Nanobody variants against a CopY/TcrY family repressor

The target is a copper transport repressor of the CopY/TcrY family, from Eubacteriales.

Target sequence: MKQKIRLTKSEQEIMDVLWKQGEALTSSEIIEFSTNRSWSNTSIHLLLKSLLDKSVIEVDGFKRTTKNYARTFKPSISQYDYFFQENFRGIPLEKRMKFIEAVIQDTSLEELDAIEKIILELQ

Starting nanobody, numbered sequentially along the chain: QLQLVESGGGLVQAGGSLRLSCTASGSPEAWGWFRQGPGKEREFVAFIYISRGSTYYADSVKGRFTISRDNAKNTLYLQMNSLKSEDTAVYYCAAERSWFVAEVDVWGKGTRVTVSS

In silico complex, binder last:
């Protein structure tokens, strides 16, 4: 049985920061880049531990601060894979096709060529 | 307070092996190895996170180095195989005393490893 990843609001906010920045971040950098966050600065390490336990982030390495080295974190799952899990995995094919059709209707001719290439590569 | 004492450094020929040891006076949440080569910045080598049992390696050492521990002796090991001249460095045992600090805050004095051709 595959388990669905469940993120709290605070955990989602941290993941959004990590996905947006595109590089591994220290806990201090995550706080700095989290504007209007719903969580307290003092919760950051518990939240990061929870995200590690859920395997949605990983330790990337260390970044030099003054004379010390701070642990850095990066996503281990893409935001697109997470979005797909939350919204599309396990729904009936007919509902997924309706969403796909809506996306295609809003797509330019150039984007349609790119979509065709993706489909061909999957075969 | 937590103290780290390294041993096992020395001179070894390229292609050879060496095992470093680090004995701790306490129980770190996470500990491992950094190294500093001649004229280079200190860099991460390998780390173990105790509560998860997870290990992390720098790309430059993956497949050649193995980190392990002996809980009974409170000792961390770094097994270094297929050594190269670029592995020449002072190797430091390092630890995070607490997850909530989020930085390496304990360092050993280092043990020198020289890889000769």
């Amino acid at each position: 049985m595959k388990q669905k990843i469940r993120l709290t609001k605070s955990e989602q906010e941290i993941m959004d920061v990590l996905w947006k920045q595109g590089e591994a971040l220290t806990s201090s950098e995550i706080i700095e880049f989290s504007t209007n966050r719903s969580w307290s600065n003092t919760s950051i390490h518990l939240l990061l531990k929870s995200l590690l336990d859920k395997s949605v982030i990983e330790v990337d390495g260390f970044k030099r601060t003054t004379k010390n080295y701070a642990r850095t974190f990066k996503p281990s799952i893409s935001q697109y894979d997470y979005f797909f899990q939350e919204n599309f995995r396990g729904i009936p094919l007919e509902k997924r096709m309706k969403f796909i059709e809506a996306v295609i209707q809003d797509t330019s001719l150039e984007e349609l060529d790119a979509i065709e290439k993706i489909i061909l590569e999957l075969q | 307070q937590l103290q780290l004492v390294e041993s096992g450094g020395g001179l070894v020929q390229a292609g050879g092996s060496l095992r470093l040891s680090c004995t701790a006076s306490g129980s770190p949440e996470a500990w491992g190895w950094f190294r500093q080569g001649p004229g280079k910045e200190r860099e991460f080598v390998a780390f173990i996170y105790i509560s998860r049992g997870s290990t992390y390696y720098a790309d430059s050492v993956k497949g050649r180095f193995t980190i392990s521990r002996d809980n009974a002796k409170n000792t961390l090991y770094l097994q270094m195989n297929s050594l190269k001249s670029e592995d020449t460095a002072v190797y430091y045992c390092a630890a995070e005393r607490s997850w909530f600090v989020a930085e390496v805050d304990v360092w050993g004095k280092g043990t020198r490893v020289t890889v000769s051709s």

All structures and binding changes here are computed predictions, not experimental observations.

1. Q: Suppose we might order the F100L/A102D variant: is it predicted to bind better or worse than the starting design? A: Neither; it comes out about the same. In the binder's CDR3 loop, Leu100 keeps the backbone hydrogen bond to target His45 but loses the phenylalanine's contact with Leu46. Asp102 adds a salt bridge to target Arg71 and a hydrogen bond to target Ser27, while binder Trp99 lets go of the target's His45 and Phe73. Gains and losses may cancel. The starting design remains the baseline.

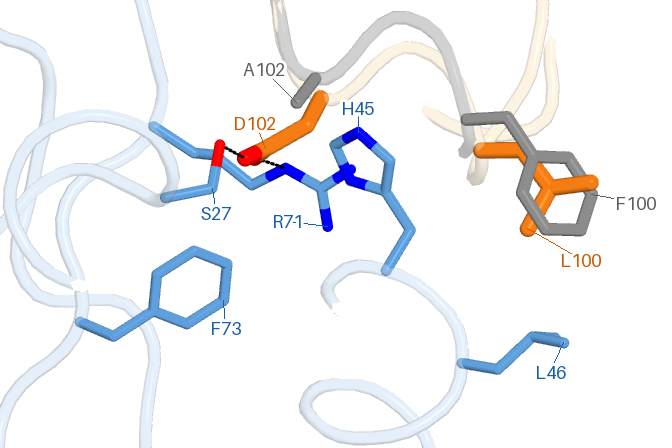
F100L/A102D, with old side chains in gray, new ones in orange, and target Ser27, His45, Leu46 and Arg71 in blue. These views use one predicted model apiece and draw its polar contacts as dashes; the text goes by what most predictions agree on, which may be fewer bonds.

2. Q: Is predicted binding better after A30F, or not? A: Better, yes. Ala30, in the binder's CDR1, has no lasting contact with the target, whereas Phe30 reaches target Val59, Phe62 and Arg71. The ring probably covers exposed surface on these strands, outweighing the loss of binder Arg52's contact with target Leu52 and of Ala102's backbone bond to Arg71. A30F enters the baseline.

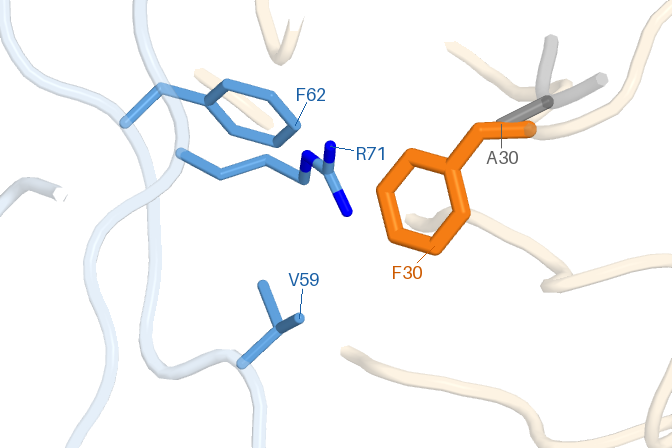
A30F beside target Val59, Phe62 and Arg71.

3. Q: How does S51G alter the modelled interaction? A: It leaves it essentially unaltered. Ser51, in the binder's CDR2, only grazes target Lys49, and glycine only grazes target Asp53, so there seems little to lose by removing this side chain. The baseline keeps serine.

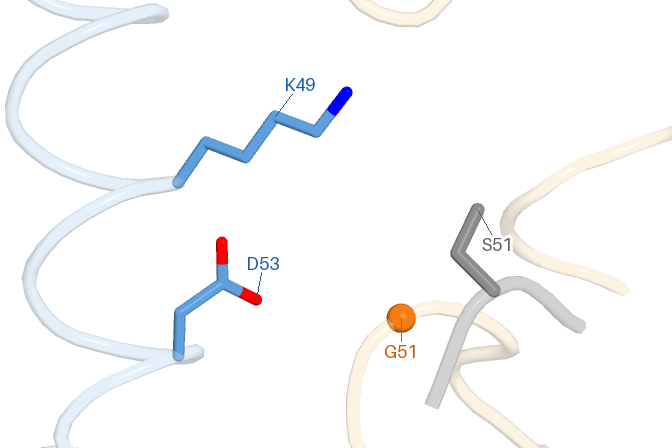
S51G near target Lys49 and Asp53.

4. Q: Is S51R/Y56N predicted to strengthen or weaken binding? A: To weaken it. In the baseline, binder Tyr56 lies against target Glu58 and Val59, while Ser51 is peripheral. The variant cannot be placed reliably, so its contacts are unknown. Losing the ring could matter, as could putting arginine near the positive target Lys49, but the effects cannot be separated. Neither change is kept.

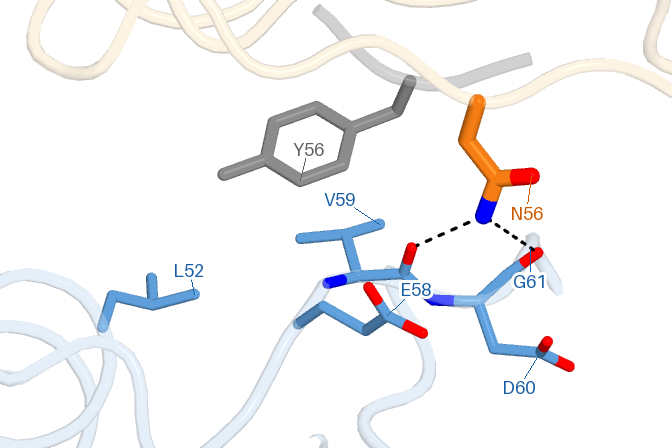
Y56N with target Leu52, Glu58 and Val59.

5. Q: Should we expect E103H to bind better or worse than the baseline? A: Neither; expect about the same. Binder Glu103, in CDR3, rests against target Asn68, Tyr69 and Ala70. Histidine gives up the Tyr69 contact and adds a hydrogen bond to Asn68, apparently an even trade. Glu103 stays.

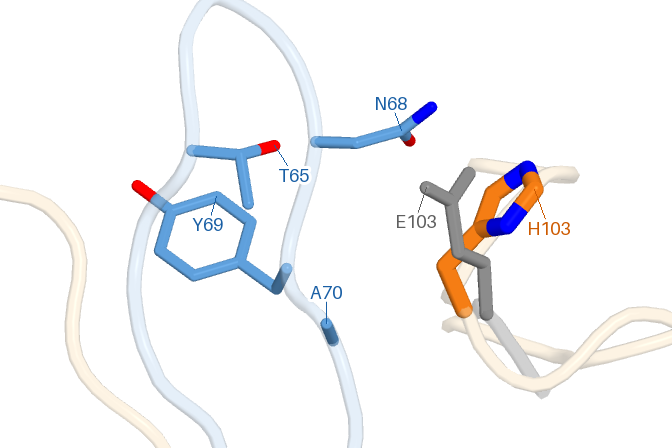
E103H beside target Asn68, Tyr69 and Ala70.

6. Q: Does R52K improve computed binding, or not? A: It does not; binding is about unchanged. Binder Arg52, in CDR2, touches Asp53 on a target helix. Lysine keeps the positive charge and that contact, and adds hydrogen bonds to the Asp53 backbone and target Ser55. Such bonds may earn little because they replace bonds to water. The baseline stands.

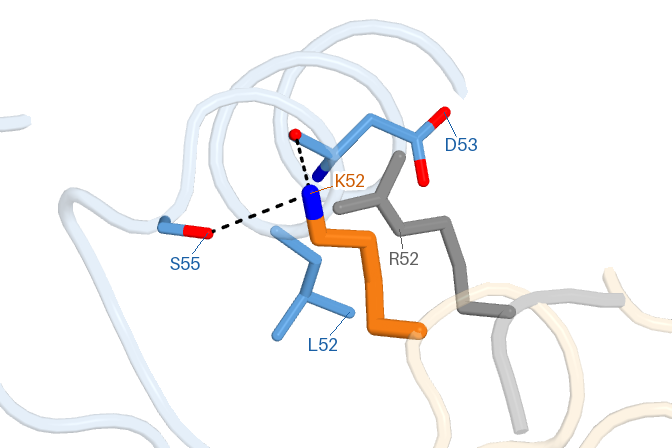
R52K with target Leu52, Asp53 and Ser55.

7. Q: What does Y49I/E103D do to the predicted interaction? A: It diminishes it. Binder Tyr49, in CDR2, hydrogen-bonds to target Lys49 and leans on target Leu52, and an isoleucine side chain cannot form that bond. Aspartate shortens the side chain lying along target Asn68 to Ala70. With no dependable structure for the variant, either change could be responsible. Both are dropped.

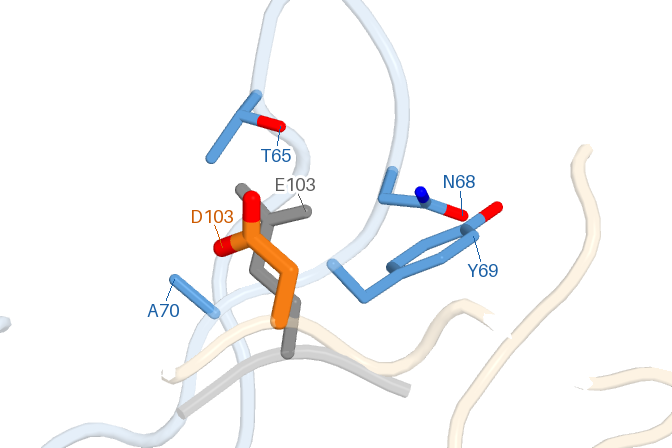
E103D near target Asn68, Tyr69 and Ala70.

8. Q: Is F30W/F47M expected to strengthen or weaken binding? A: It is expected to weaken it. Binder Phe30 and Phe47, the latter at the start of CDR2, both touch target Phe62. One ring grows and the other becomes a flexible chain, which may spoil their shared fit, though the variant's placement is too uncertain to show this. The baseline keeps both phenylalanines.

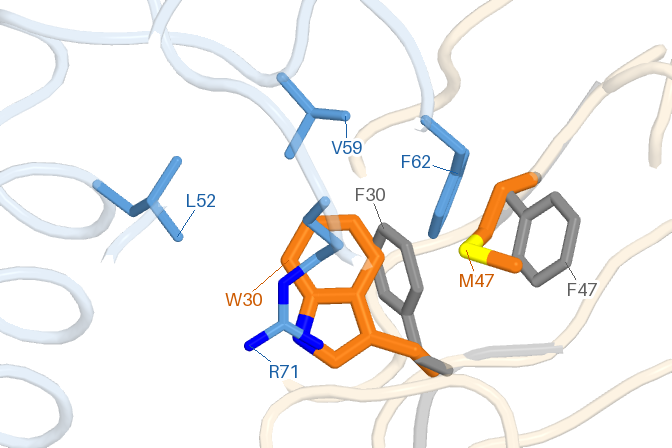
F30W/F47M with target Leu52, Val59, Phe62 and Arg71.

9. Q: If we order E103A, should we expect better or worse binding? A: Neither; the prediction is about the same. Alanine still touches target Asn68 but no longer reaches Tyr69 or Ala70. Together with the histidine result, this suggests that the charge and length of binder Glu103 contribute little. The change is not carried forward.

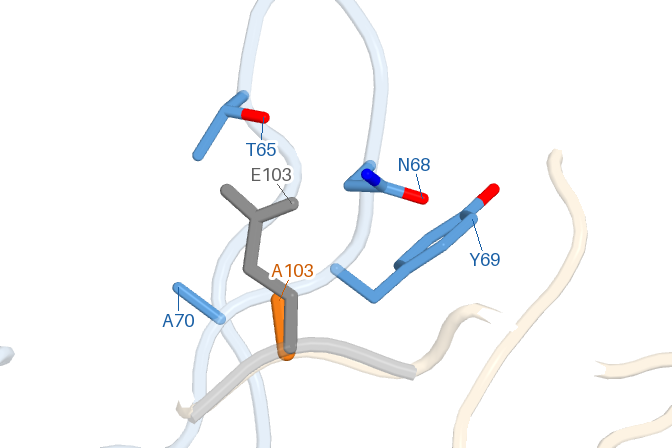
E103A alongside target Asn68, Tyr69 and Ala70.

10. Q: Is modelled binding better after F47Y, or not? A: Yes, far better. Binder Tyr47 keeps the ring contact with target Phe62 and also reaches Arg71. Nearby, binder Tyr49 settles against target Lys49 and Asp53, and binder Phe30 exchanges target Val59 for Leu52. A ring with a polar tip plausibly suits a site shared by phenylalanine and arginine, but no hydrogen bond from the new hydroxyl to the target appears, and the gain may owe much to the shifted neighbours. F47Y joins A30F in the baseline.

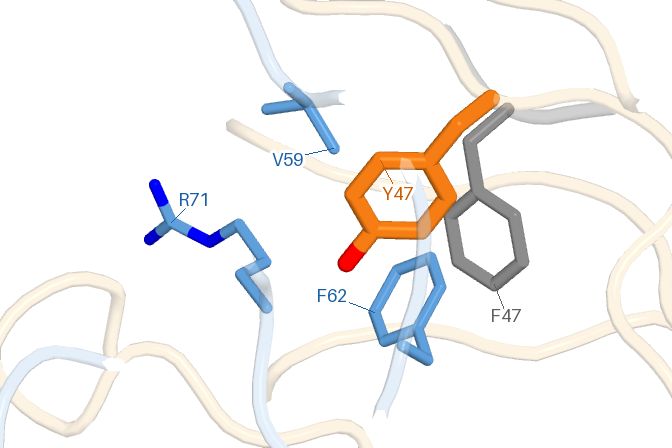
F47Y beside target Val59, Phe62 and Arg71.

11. Q: How does Y47N/D105S alter the computed interaction? A: It greatly diminishes it. Binder Asn47 still touches target Phe62 and hydrogen-bonds to Arg71, while binder position 105, in CDR3, only brushes target Asn68 before and after. A small amide is probably a poor substitute for a broad ring, although removing the aspartate may also count. The baseline is unchanged.

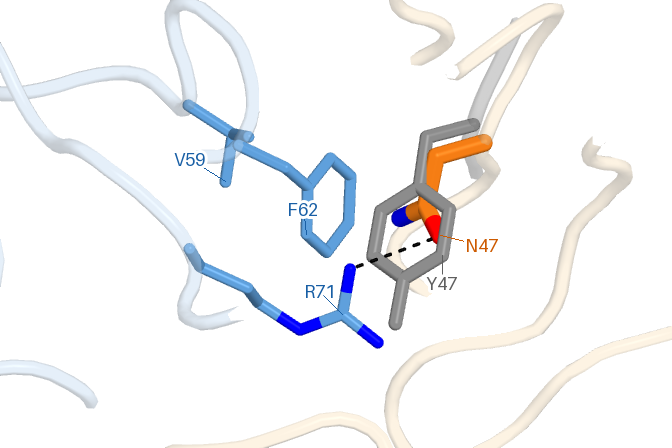
Y47N with target Val59, Phe62 and Arg71.

12. Q: Is V104I predicted to strengthen or weaken binding? A: To weaken it greatly. Binder Val104 sits against target Phe62 and pairs its backbone with target Tyr69. Isoleucine keeps both interactions and adds contacts with Tyr69 and Asn68, but binder Tyr47 parts from target Arg71, and binder Tyr49 stops resting on target Lys49 and Asp53. The extra carbon may wedge a close fit out of alignment. Valine stays.

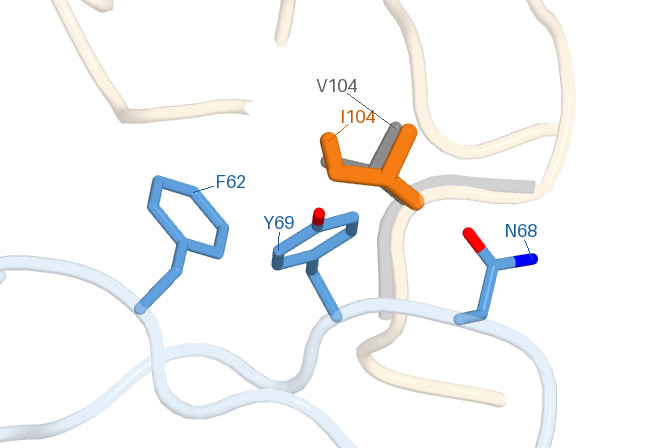
V104I among target Phe62, Asn68 and Tyr69.

13. Q: Would A102V be expected to bind better or worse than the baseline? A: Far worse; predicted binding drops sharply. Like alanine, binder Val102 touches target Arg71 and pairs with its backbone, and it also meets target His45. However, binder Trp99 loses its backbone bond to Arg71, and binder Tyr49 its close fit with target Lys49. Since aspartate is tolerated here in trial 1, on another baseline and with a second change, valine's branching next to the backbone is a likelier problem than size alone. Alanine stays.

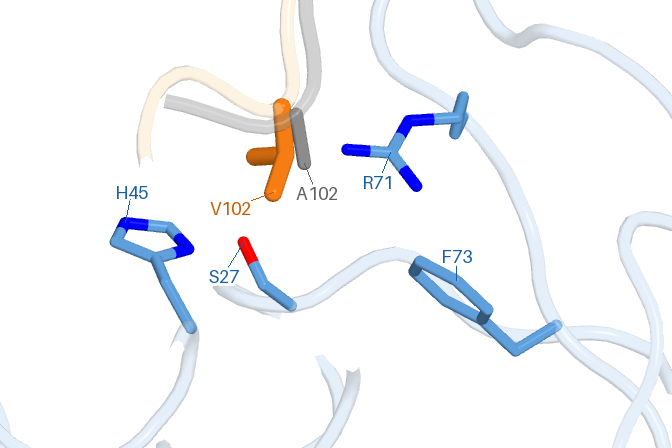
A102V with target Ser27, His45, Arg71 and Phe73.

14. Q: Is predicted binding better after E96Q/F100S, or not? A: Not better; about unchanged. In the binder's CDR3, Gln96 gives up the salt bridge to target Arg71 but still touches it and reaches Phe62. Ser100 loses target Leu46 while keeping the backbone bond to His45. Neither the charge nor the ring appears essential. Binder Tyr47 also loses Arg71 here, so that contact alone is unlikely to explain trial 10. The baseline stands.

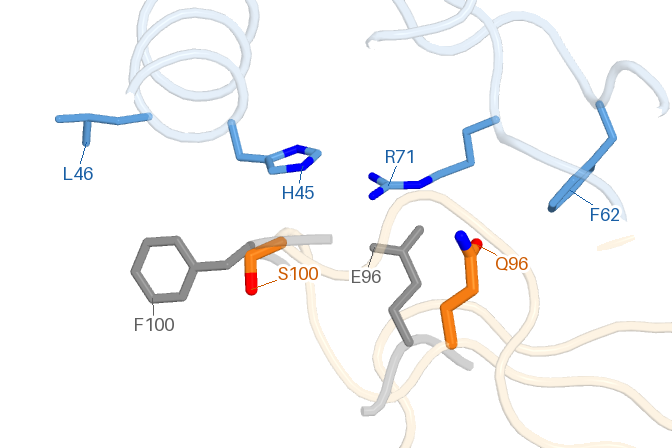
E96Q/F100S near target His45, Leu46, Phe62 and Arg71.

15. Q: What does Y56F/D105I do to the modelled interaction? A: It diminishes it severely. Binder Phe56 keeps the tyrosine's contacts with target Glu58 and Val59. Ile105 presses against target Phe62, Asn68 and Tyr69, where aspartate scarcely reaches Asn68, and binder Tyr47, Tyr49 and Trp99 each lose a contact. The new hydrophobic group may pull CDR3 into a less favorable position, though the missing hydroxyl at 56 cannot be ruled out. Neither change is kept.

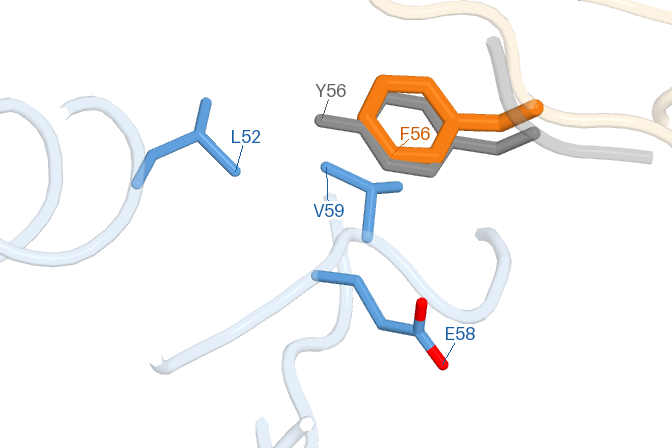
Y56F beside target Leu52, Glu58 and Val59.

16. Q: Is R52K/Y56W predicted to strengthen or weaken binding? A: To strengthen it. Binder Lys52 engages target Asp53 just as arginine does. Trp56 retains target Glu58 and Val59 and extends to target Leu52, spanning strand and helix. Because R52K alone makes little difference on the earlier baseline of trial 6, the larger ring is the likelier source of the gain. Both changes enter the baseline.

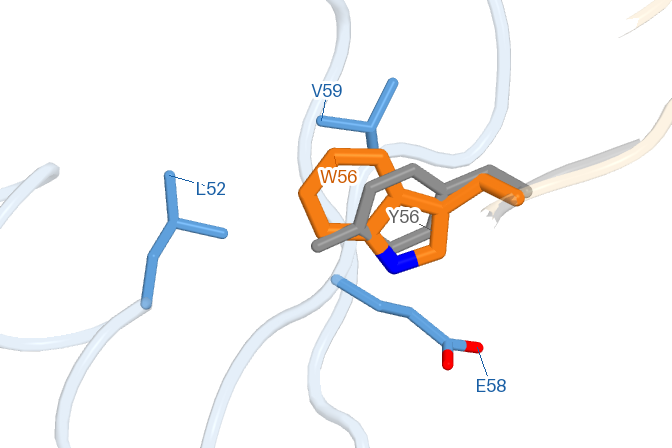
Y56W with target Leu52, Glu58 and Val59.

17. Q: Before ordering K52V, should we expect it to bind better or worse? A: Neither; it is predicted to be about the same. Binder Val52 still touches target Asp53 but loses the hydrogen bond to its backbone. Neither that bond nor the positive charge seems to matter much, even beside an acidic residue. The baseline keeps lysine.

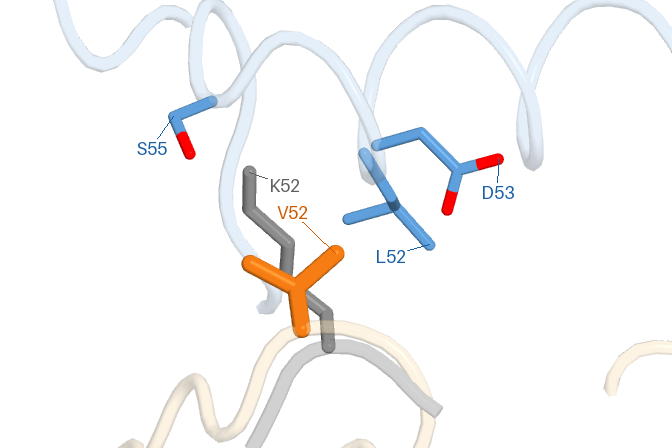
K52V near target Leu52, Asp53 and Ser55.

18. Q: Is computed binding better after F30W/V101Y, or not? A: No, it is far worse. Binder Trp30 keeps target Leu52 and Arg71 and adds Val59, while binder position 101, in CDR3, only skims target His45 with either side chain. Binder Trp56 loses target Leu52, and binder Tyr49 no longer lies against target Asp53. Crowding by Trp30 would fit both this result and trial 8, but neither tests it alone. Both changes are dropped.

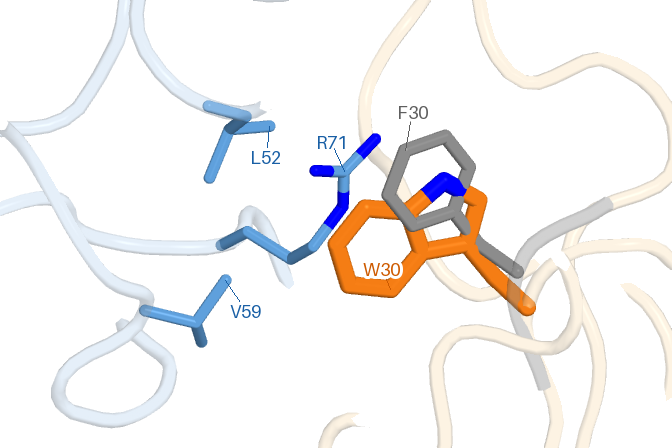
F30W beside target Leu52, Val59 and Arg71.

The best design overall carries A30F/F47Y/R52K/Y56W. It is predicted to bind far better than the start, with moderate confidence in its modelled interface.

Final sequence: QLQLVESGGGLVQAGGSLRLSCTASGSPEFWGWFRQGPGKEREFVAYIYISKGSTWYADSVKGRFTISRDNAKNTLYLQMNSLKSEDTAVYYCAAERSWFVAEVDVWGKGTRVTVSS

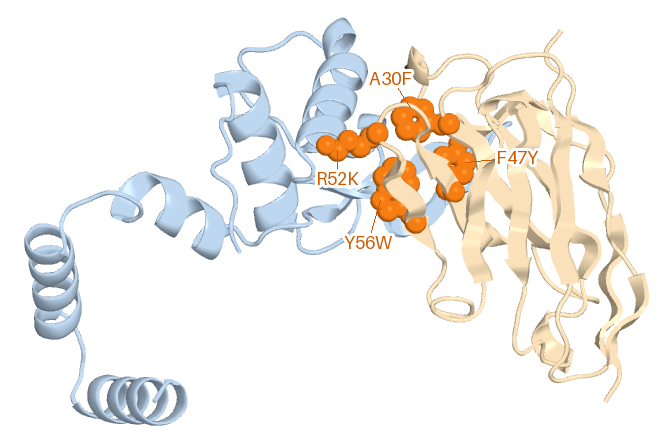
The whole final complex, with the target pale blue, the binder pale orange and the side chains that differ from the start as orange spheres.

What, then, does this target want from a binder? The predictions favor aromatic side chains over the surface formed by its Leu52, Val59, Phe62 and Arg71: phenylalanine at binder position 30, tyrosine at 47 and probably tryptophan at 56. Beside them, binder Tyr49 holds the target helix at Lys49 and Asp53, and some of that contact disappears in every large predicted loss. Binder Phe34, Phe44 and Trp107, all untested, add further rings around target Phe62 and Tyr69.

In CDR3, the modelled interface sets Trp99 against the target helix, and the predictions favor compact Ala102 and Val104, whose backbones pair with target Arg71 and Tyr69. Binder positions 52 and 103 tolerate quite different side chains, as 96 and 100 appear to. The predictions disfavor valine at 102 and isoleucine at 104. On the weaker evidence of paired changes, they also disfavor tryptophan at 30, replacing Asp105, and removing the rings at 47, 49 or 56. Added bulk seems to help only when it reaches free target surface without unseating the rest of the interface.